A helical minibinder against a DUF2691 family protein

A tyrosine in a loop sat at the centre of this site on the target, a DUF2691 family protein from Lachnospiraceae. Structures and binding changes alike were computed, not measured in the lab.

Target: MKGAVIYRGEKYFTFLKKIFDSIENVQKNYNWLITGYECYPQNIKYVERLSKEWCWITGKELTKMIETENFQWIWGVFSAFPESVTKDDALKYELPKADGNEKIWKNPISIQHPLSVMEIIAWDSSMTILISKFDEIVEKLLKSNPLIEDLEEYNKN

Starting binder, 83 residues: SEEFREKRREYALIIFTELIQKYFVLLDHAEETGELTPEVARSIFDEFEHIYEDRKEKAGKYLTDDDLDDFDDQVDDLRDRAQ

That tyrosine, target Y40, lay against binder I15 from helix 1 and R55, K58 and A59 from helix 2. Helix 2 also met target I44 and V47, while helix 1 reached target Q72, I74 and D124. Each trial was compared with the reference, the best design up to that point.

Trial 1. F4M/I15L/A59K was predicted to compromise binding. Binder I15 and A59 had both rested on target Y40, while F4 had no steady partner. The variant could not be placed reliably; reshaping the tyrosine's surroundings and adding a charge there may have been responsible.

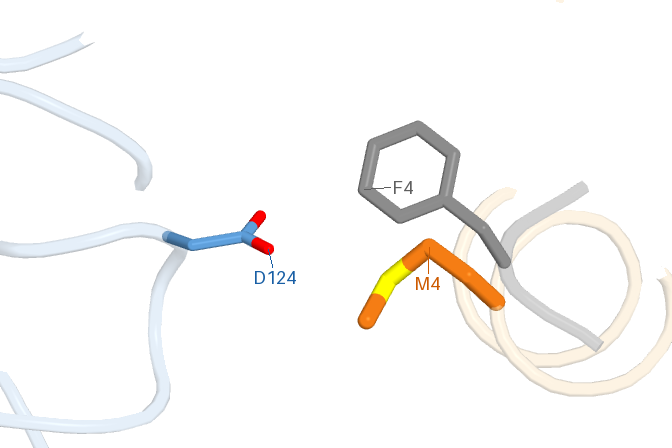
F4M near target D124, overlaid on the earlier pose, with the old side chain gray, the new one orange and the target blue. The close-ups each come from a single predicted structure, whose polar contacts are dashed; the text follows the consensus of the predictions, so the two can differ.

Trial 2. With K22R/E47L/K58Q, the binder was modelled as holding the target more loosely. Binder K22 had hydrogen-bonded to the backbone of target Q42, and E47 and K58 had leaned on target I44 and Y40, respectively. No dependable complex emerged to show which swap mattered.

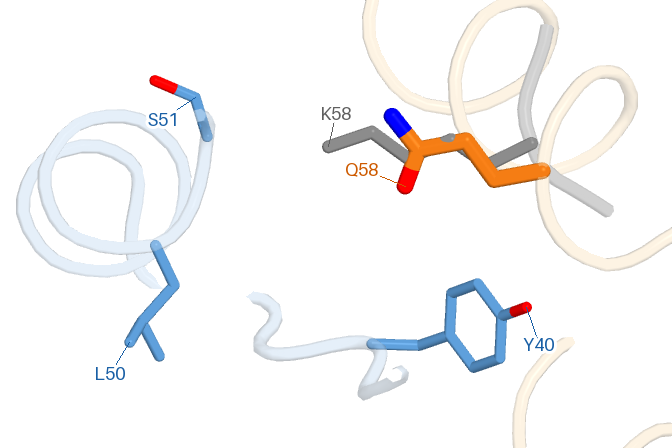
K58Q with target Y40, L50 and S51.

Trial 3. For K58G, the computed interface bound worse. Glycine removed a side chain that had lain against target Y40, and the binder's position became uncertain. The lysine's methylenes probably helped cover the ring in this design.

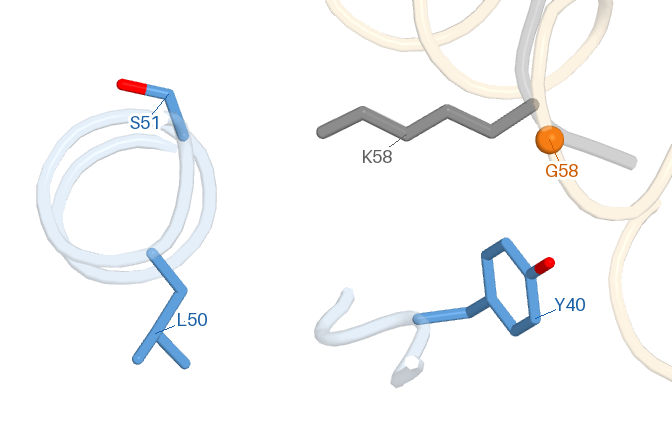
K58G overlaid on the earlier pose, with target Y40, L50 and S51.

Trial 4. When D54F was introduced, the predicted verdict was essentially no change. The aspartate had grazed target V47, and the phenylalanine found no lasting contact, so its extra hydrophobic surface apparently went unused.

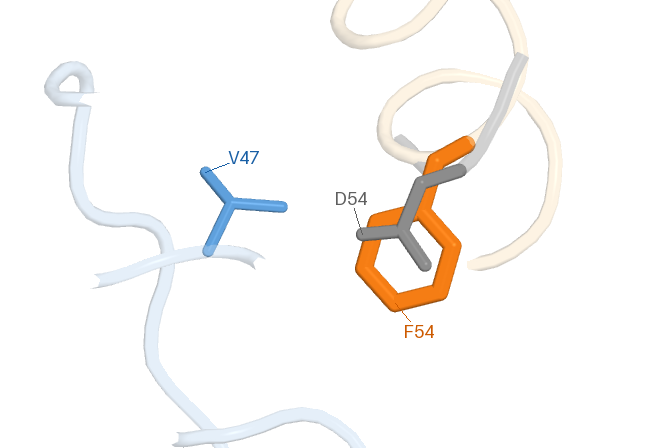
D54F with target V47.

Trial 5. H50V looked, in prediction, neither better nor worse than the reference. The histidine had only brushed target I44 and the shorter valine made no consistent contact, so little seemed to be lost.

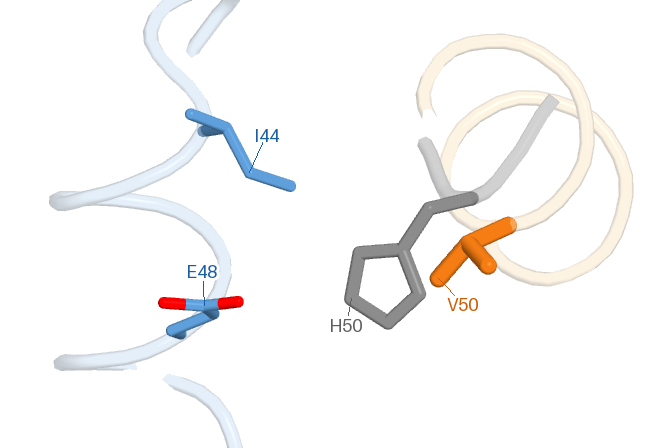
H50V with target I44 and E48.

Trial 6. K7E was about neutral for predicted affinity. Neither side chain engaged the target steadily from this helix 1 position, which may be why the charge reversal was tolerated.

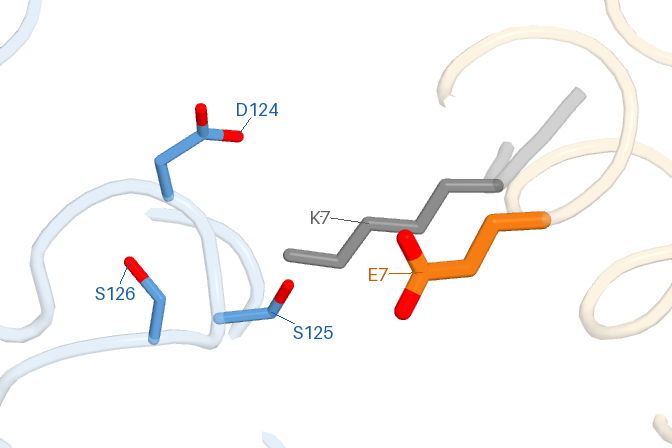
K7E with target D124, S125 and S126.

Trial 7. E18V/E47D/R55L was expected to weaken binding. Binder R55 had lain on target Y40 and hydrogen-bonded to the backbone there and at P41, bonds a leucine side chain cannot make. Binder E18 had skimmed target Q42 and E47 had met target I44; with no reliable placement afterwards, the blame could not be divided.

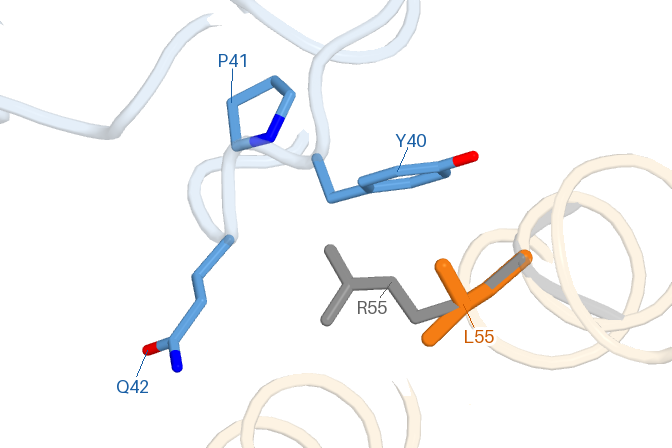
R55L overlaid on the earlier pose, with target Y40, P41 and Q42.

Trial 8. I51M/R55Q gave looser modelled binding. Binder I51 had covered target I44 and V47, next to the loop held by R55. A more flexible methionine and a shorter glutamine might have loosened both holds, but the new arrangement was too uncertain to read.

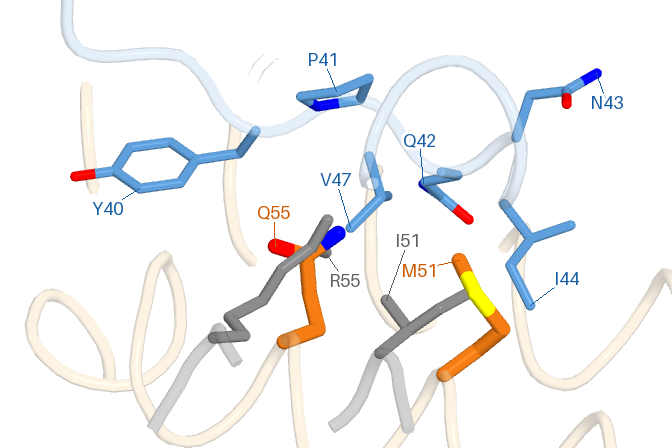
I51M/R55Q with target Y40 through I44 and V47.

Trial 9. The R55A/K58Y interface was computed to bind worse. Both original side chains had touched target Y40, and no clear binding mode remained. Alanine gave up the arginine's hydrogen bonds, and a new ring nearby apparently did not compensate.

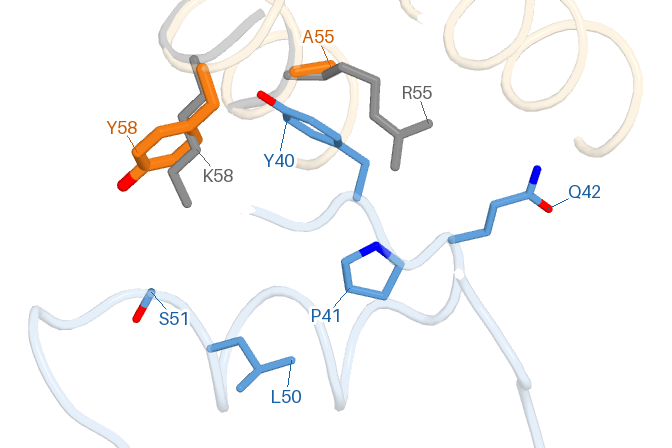
R55A/K58Y overlaid on the earlier pose, with target Y40, P41, Q42, L50 and S51.

Trial 10. For Y11D/I15V/Y62A, the predicted verdict was impairment. Binder Y11 had rested on target Q72 and I74, I15 on target Y40, and Y62 had hydrogen-bonded to target E38. The variant settled nowhere convincingly, perhaps because all three side chains had shrunk.

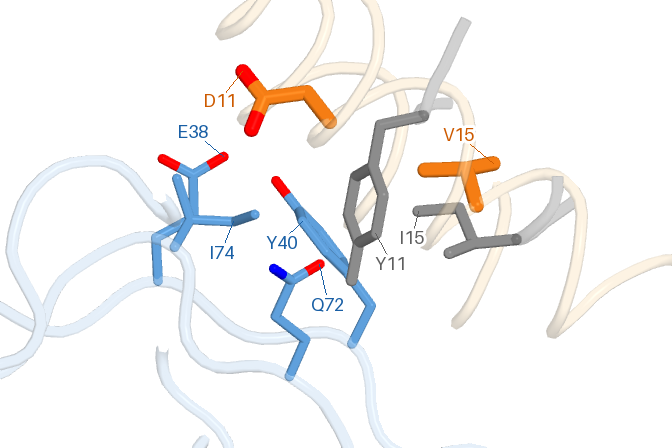
Y11D/I15V overlaid on the earlier pose, with target E38, Y40, Q72 and I74.

Trial 11. I15F/Y62R looked like a worse binder than the reference in the prediction. Phenylalanine may have crowded target Y40, and arginine, despite its complementary charge, may not have replaced the tyrosine's bond to target E38. There was no trustworthy pose to check either idea.

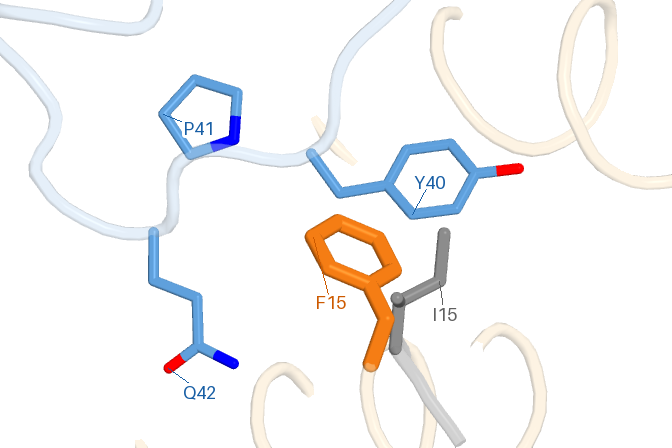
I15F with target Y40, P41 and Q42.

Trial 12. K7H/Y23H reduced predicted affinity. Neither helix 1 residue had held a steady target contact, yet the variant lacked a well-defined pose. The contacts did not explain this.

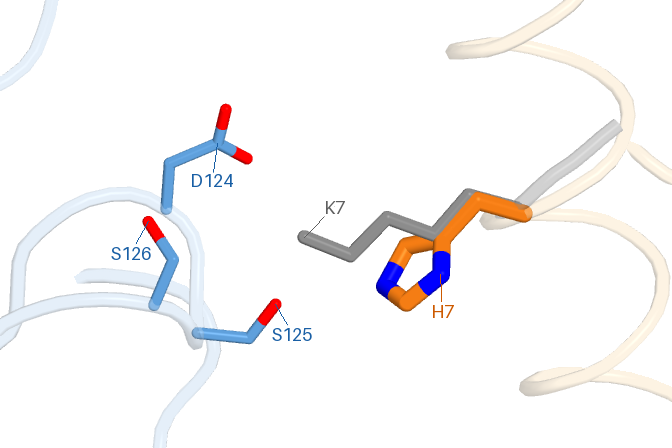
K7H overlaid on the earlier pose, with target D124, S125 and S126.

Trial 13. I15P left expected binding roughly untouched. The binder sat differently, however, with proline against target I74 whereas isoleucine had met target Y40. Since proline tends to distort helices, this suggested an alternative fit more than an equivalent side chain.

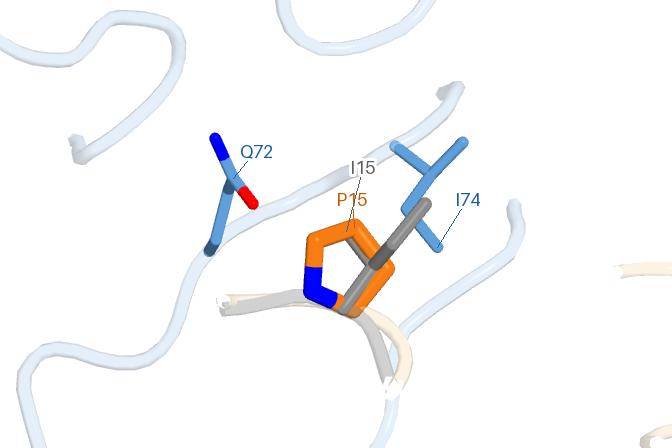
I15P with target Q72 and I74, the old binder overlaid on the new pose.

Trial 14. With H50F/D54F/R55F, the binder was predicted to hold the target far more tightly. Binder positions 50 and 54 had made only glancing contacts; now F50 covered target I44, V47 and E48, and F54 lay on target V47 and S51. Binder F55 gave up the arginine's hydrogen bonds and pressed against target Y40 and P41. The rings probably formed a continuous hydrophobic face, and none could take sole credit, particularly as D54F alone had been neutral. This became the reference.

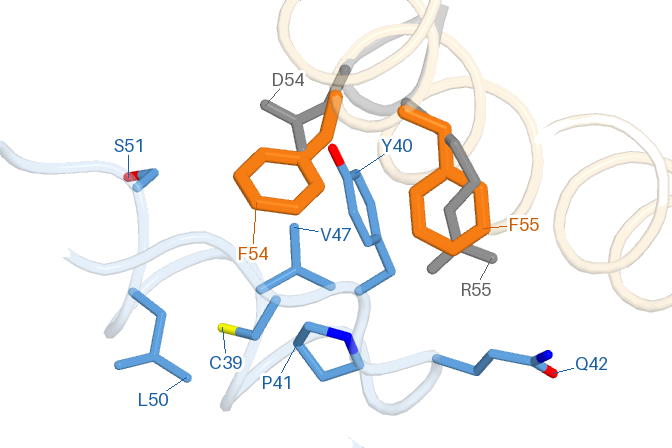
D54F/R55F with target C39 through Q42, V47, L50 and S51.

Trial 15. For K22E/E47V, the modelled interface bound far worse. Binder K22 had been just touching target Q42, and E47 had leaned on target I44. The variant had no reliable pose; an acid might suit the loop's backbone carbonyls poorly, or valine might lack the glutamate's reach.

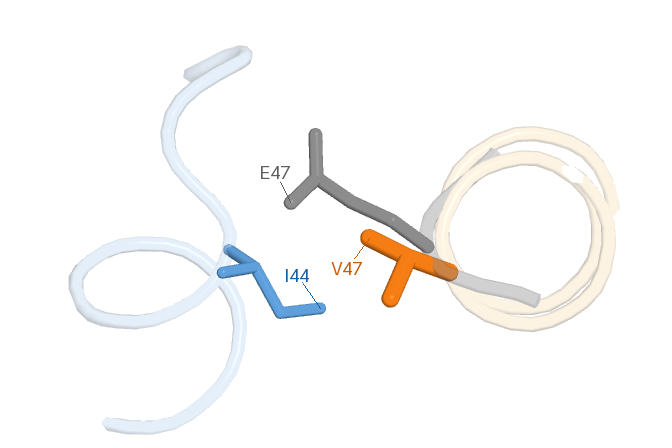
E47V with target I44.

Trial 16. When K58G was introduced again, the predicted verdict was improvement. The lysine had lain on target Y40 and shared a backbone hydrogen bond with it. Glycine scarcely reached that tyrosine, but binder F54 now packed against it. The swap that hurt in trial 3 probably helped here because a phenylalanine could take over the space. It was carried forward.

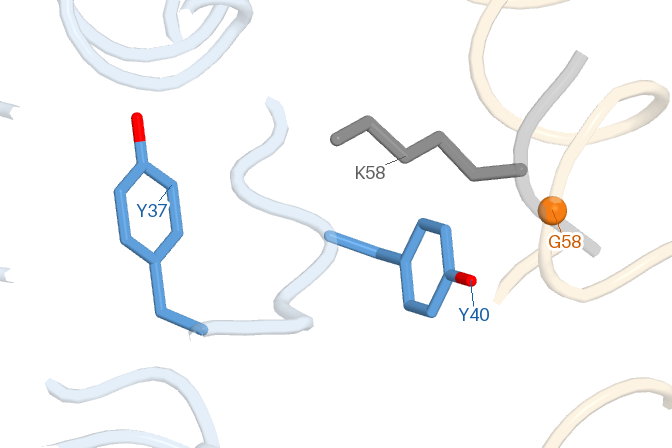
K58G with target Y37 and Y40.

Trial 17. R8F/E47A looked like a far worse binder in the computation. Phenylalanine could not keep binder R8's salt bridge to target D124, and alanine offered target I44 less surface than glutamate had. Either loss could explain why no convincing complex was found.

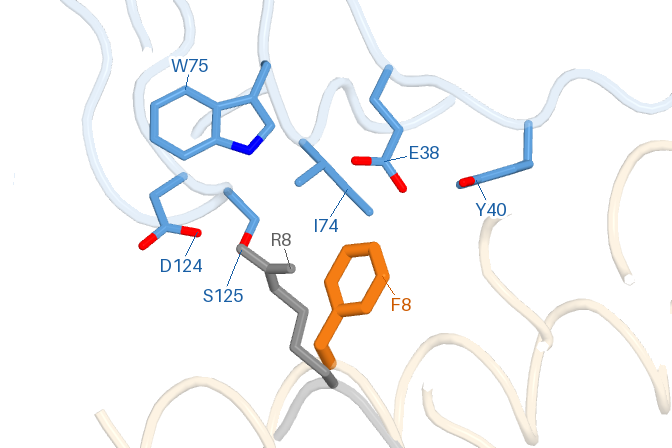
R8F overlaid on the earlier pose, with target E38, Y40, I74, W75, D124 and S125.

Trial 18. K7E/E10N enhanced predicted affinity. Neither helix 1 position touched the target steadily before or after, so the contacts offered no explanation. K7E had been neutral on the starting design, but E10N was never tried alone. Both swaps joined the reference.

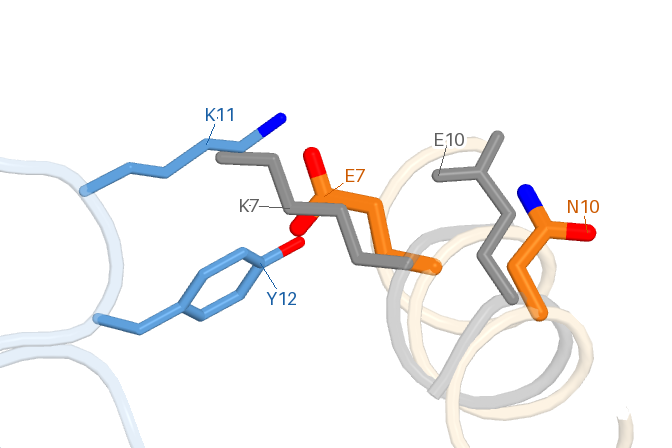
K7E/E10N with target K11 and Y12.

Trial 19. F50L/F55W/Y62H was predicted to compromise binding severely. The leucine only grazed target I44 and V47 and lost target E48. The tryptophan kept target Y40 but exchanged P41 for Q42, and the histidine lost the hydrogen bond to target E38. Binder F54 also came off target Y40, suggesting that the rings depended on one another's shape.

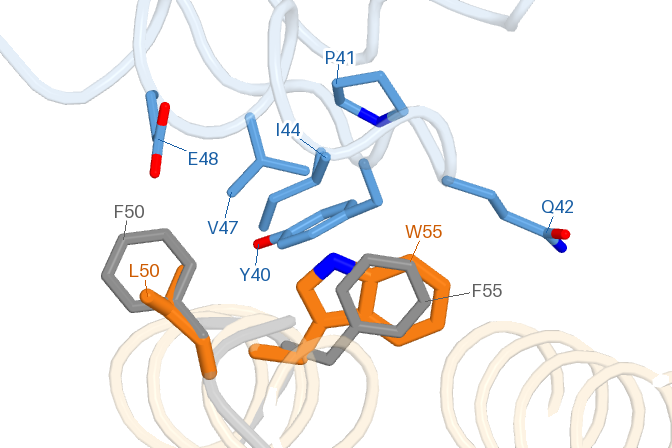
F50L/F55W with target Y40, P41, Q42, I44, V47 and E48.

The best design came from trial 18, carried K7E/E10N/H50F/D54F/R55F/K58G, and was predicted to bind far better than the start, with a confidently modelled interface.

Final binder: SEEFREERRNYALIIFTELIQKYFVLLDHAEETGELTPEVARSIFDEFEFIYEFFKEGAGKYLTDDDLDDFDDQVDDLRDRAQ

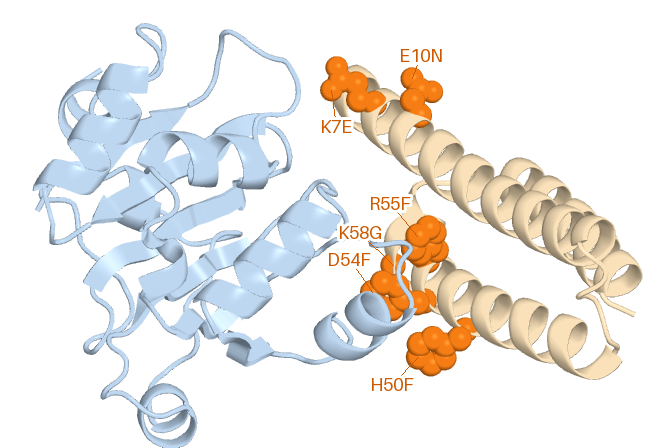
The final complex, with the target pale blue, the binder pale orange and side chains that differ from the start as orange spheres.

The predictions favored a binder that enclosed target Y40 and covered the neighbouring helix with nonpolar side chains. Binder Y11, I15, F54, F55 and the small A59 surrounded the tyrosine, while F50, I51 and F54 spread over the patch formed by target I44 and V47, with binder E47 alongside. Glycine at binder position 58 was favored only once the three phenylalanines were present, and E7 with N10 helped for reasons the contacts did not reveal.

Around that core, the favored design kept its polar partners: binder R8 for target D124, binder Y62 for target E38, and binder K22 for the backbone of target Q42. Binder F4 and L19 added packing against target D124 and Q42, respectively. The predictions argued against replacing those polar partners or binder E47, resizing the rings at binder positions 50 and 55, or uncovering target Y40 with nothing to fill the gap, although most of those warnings came from swaps made together.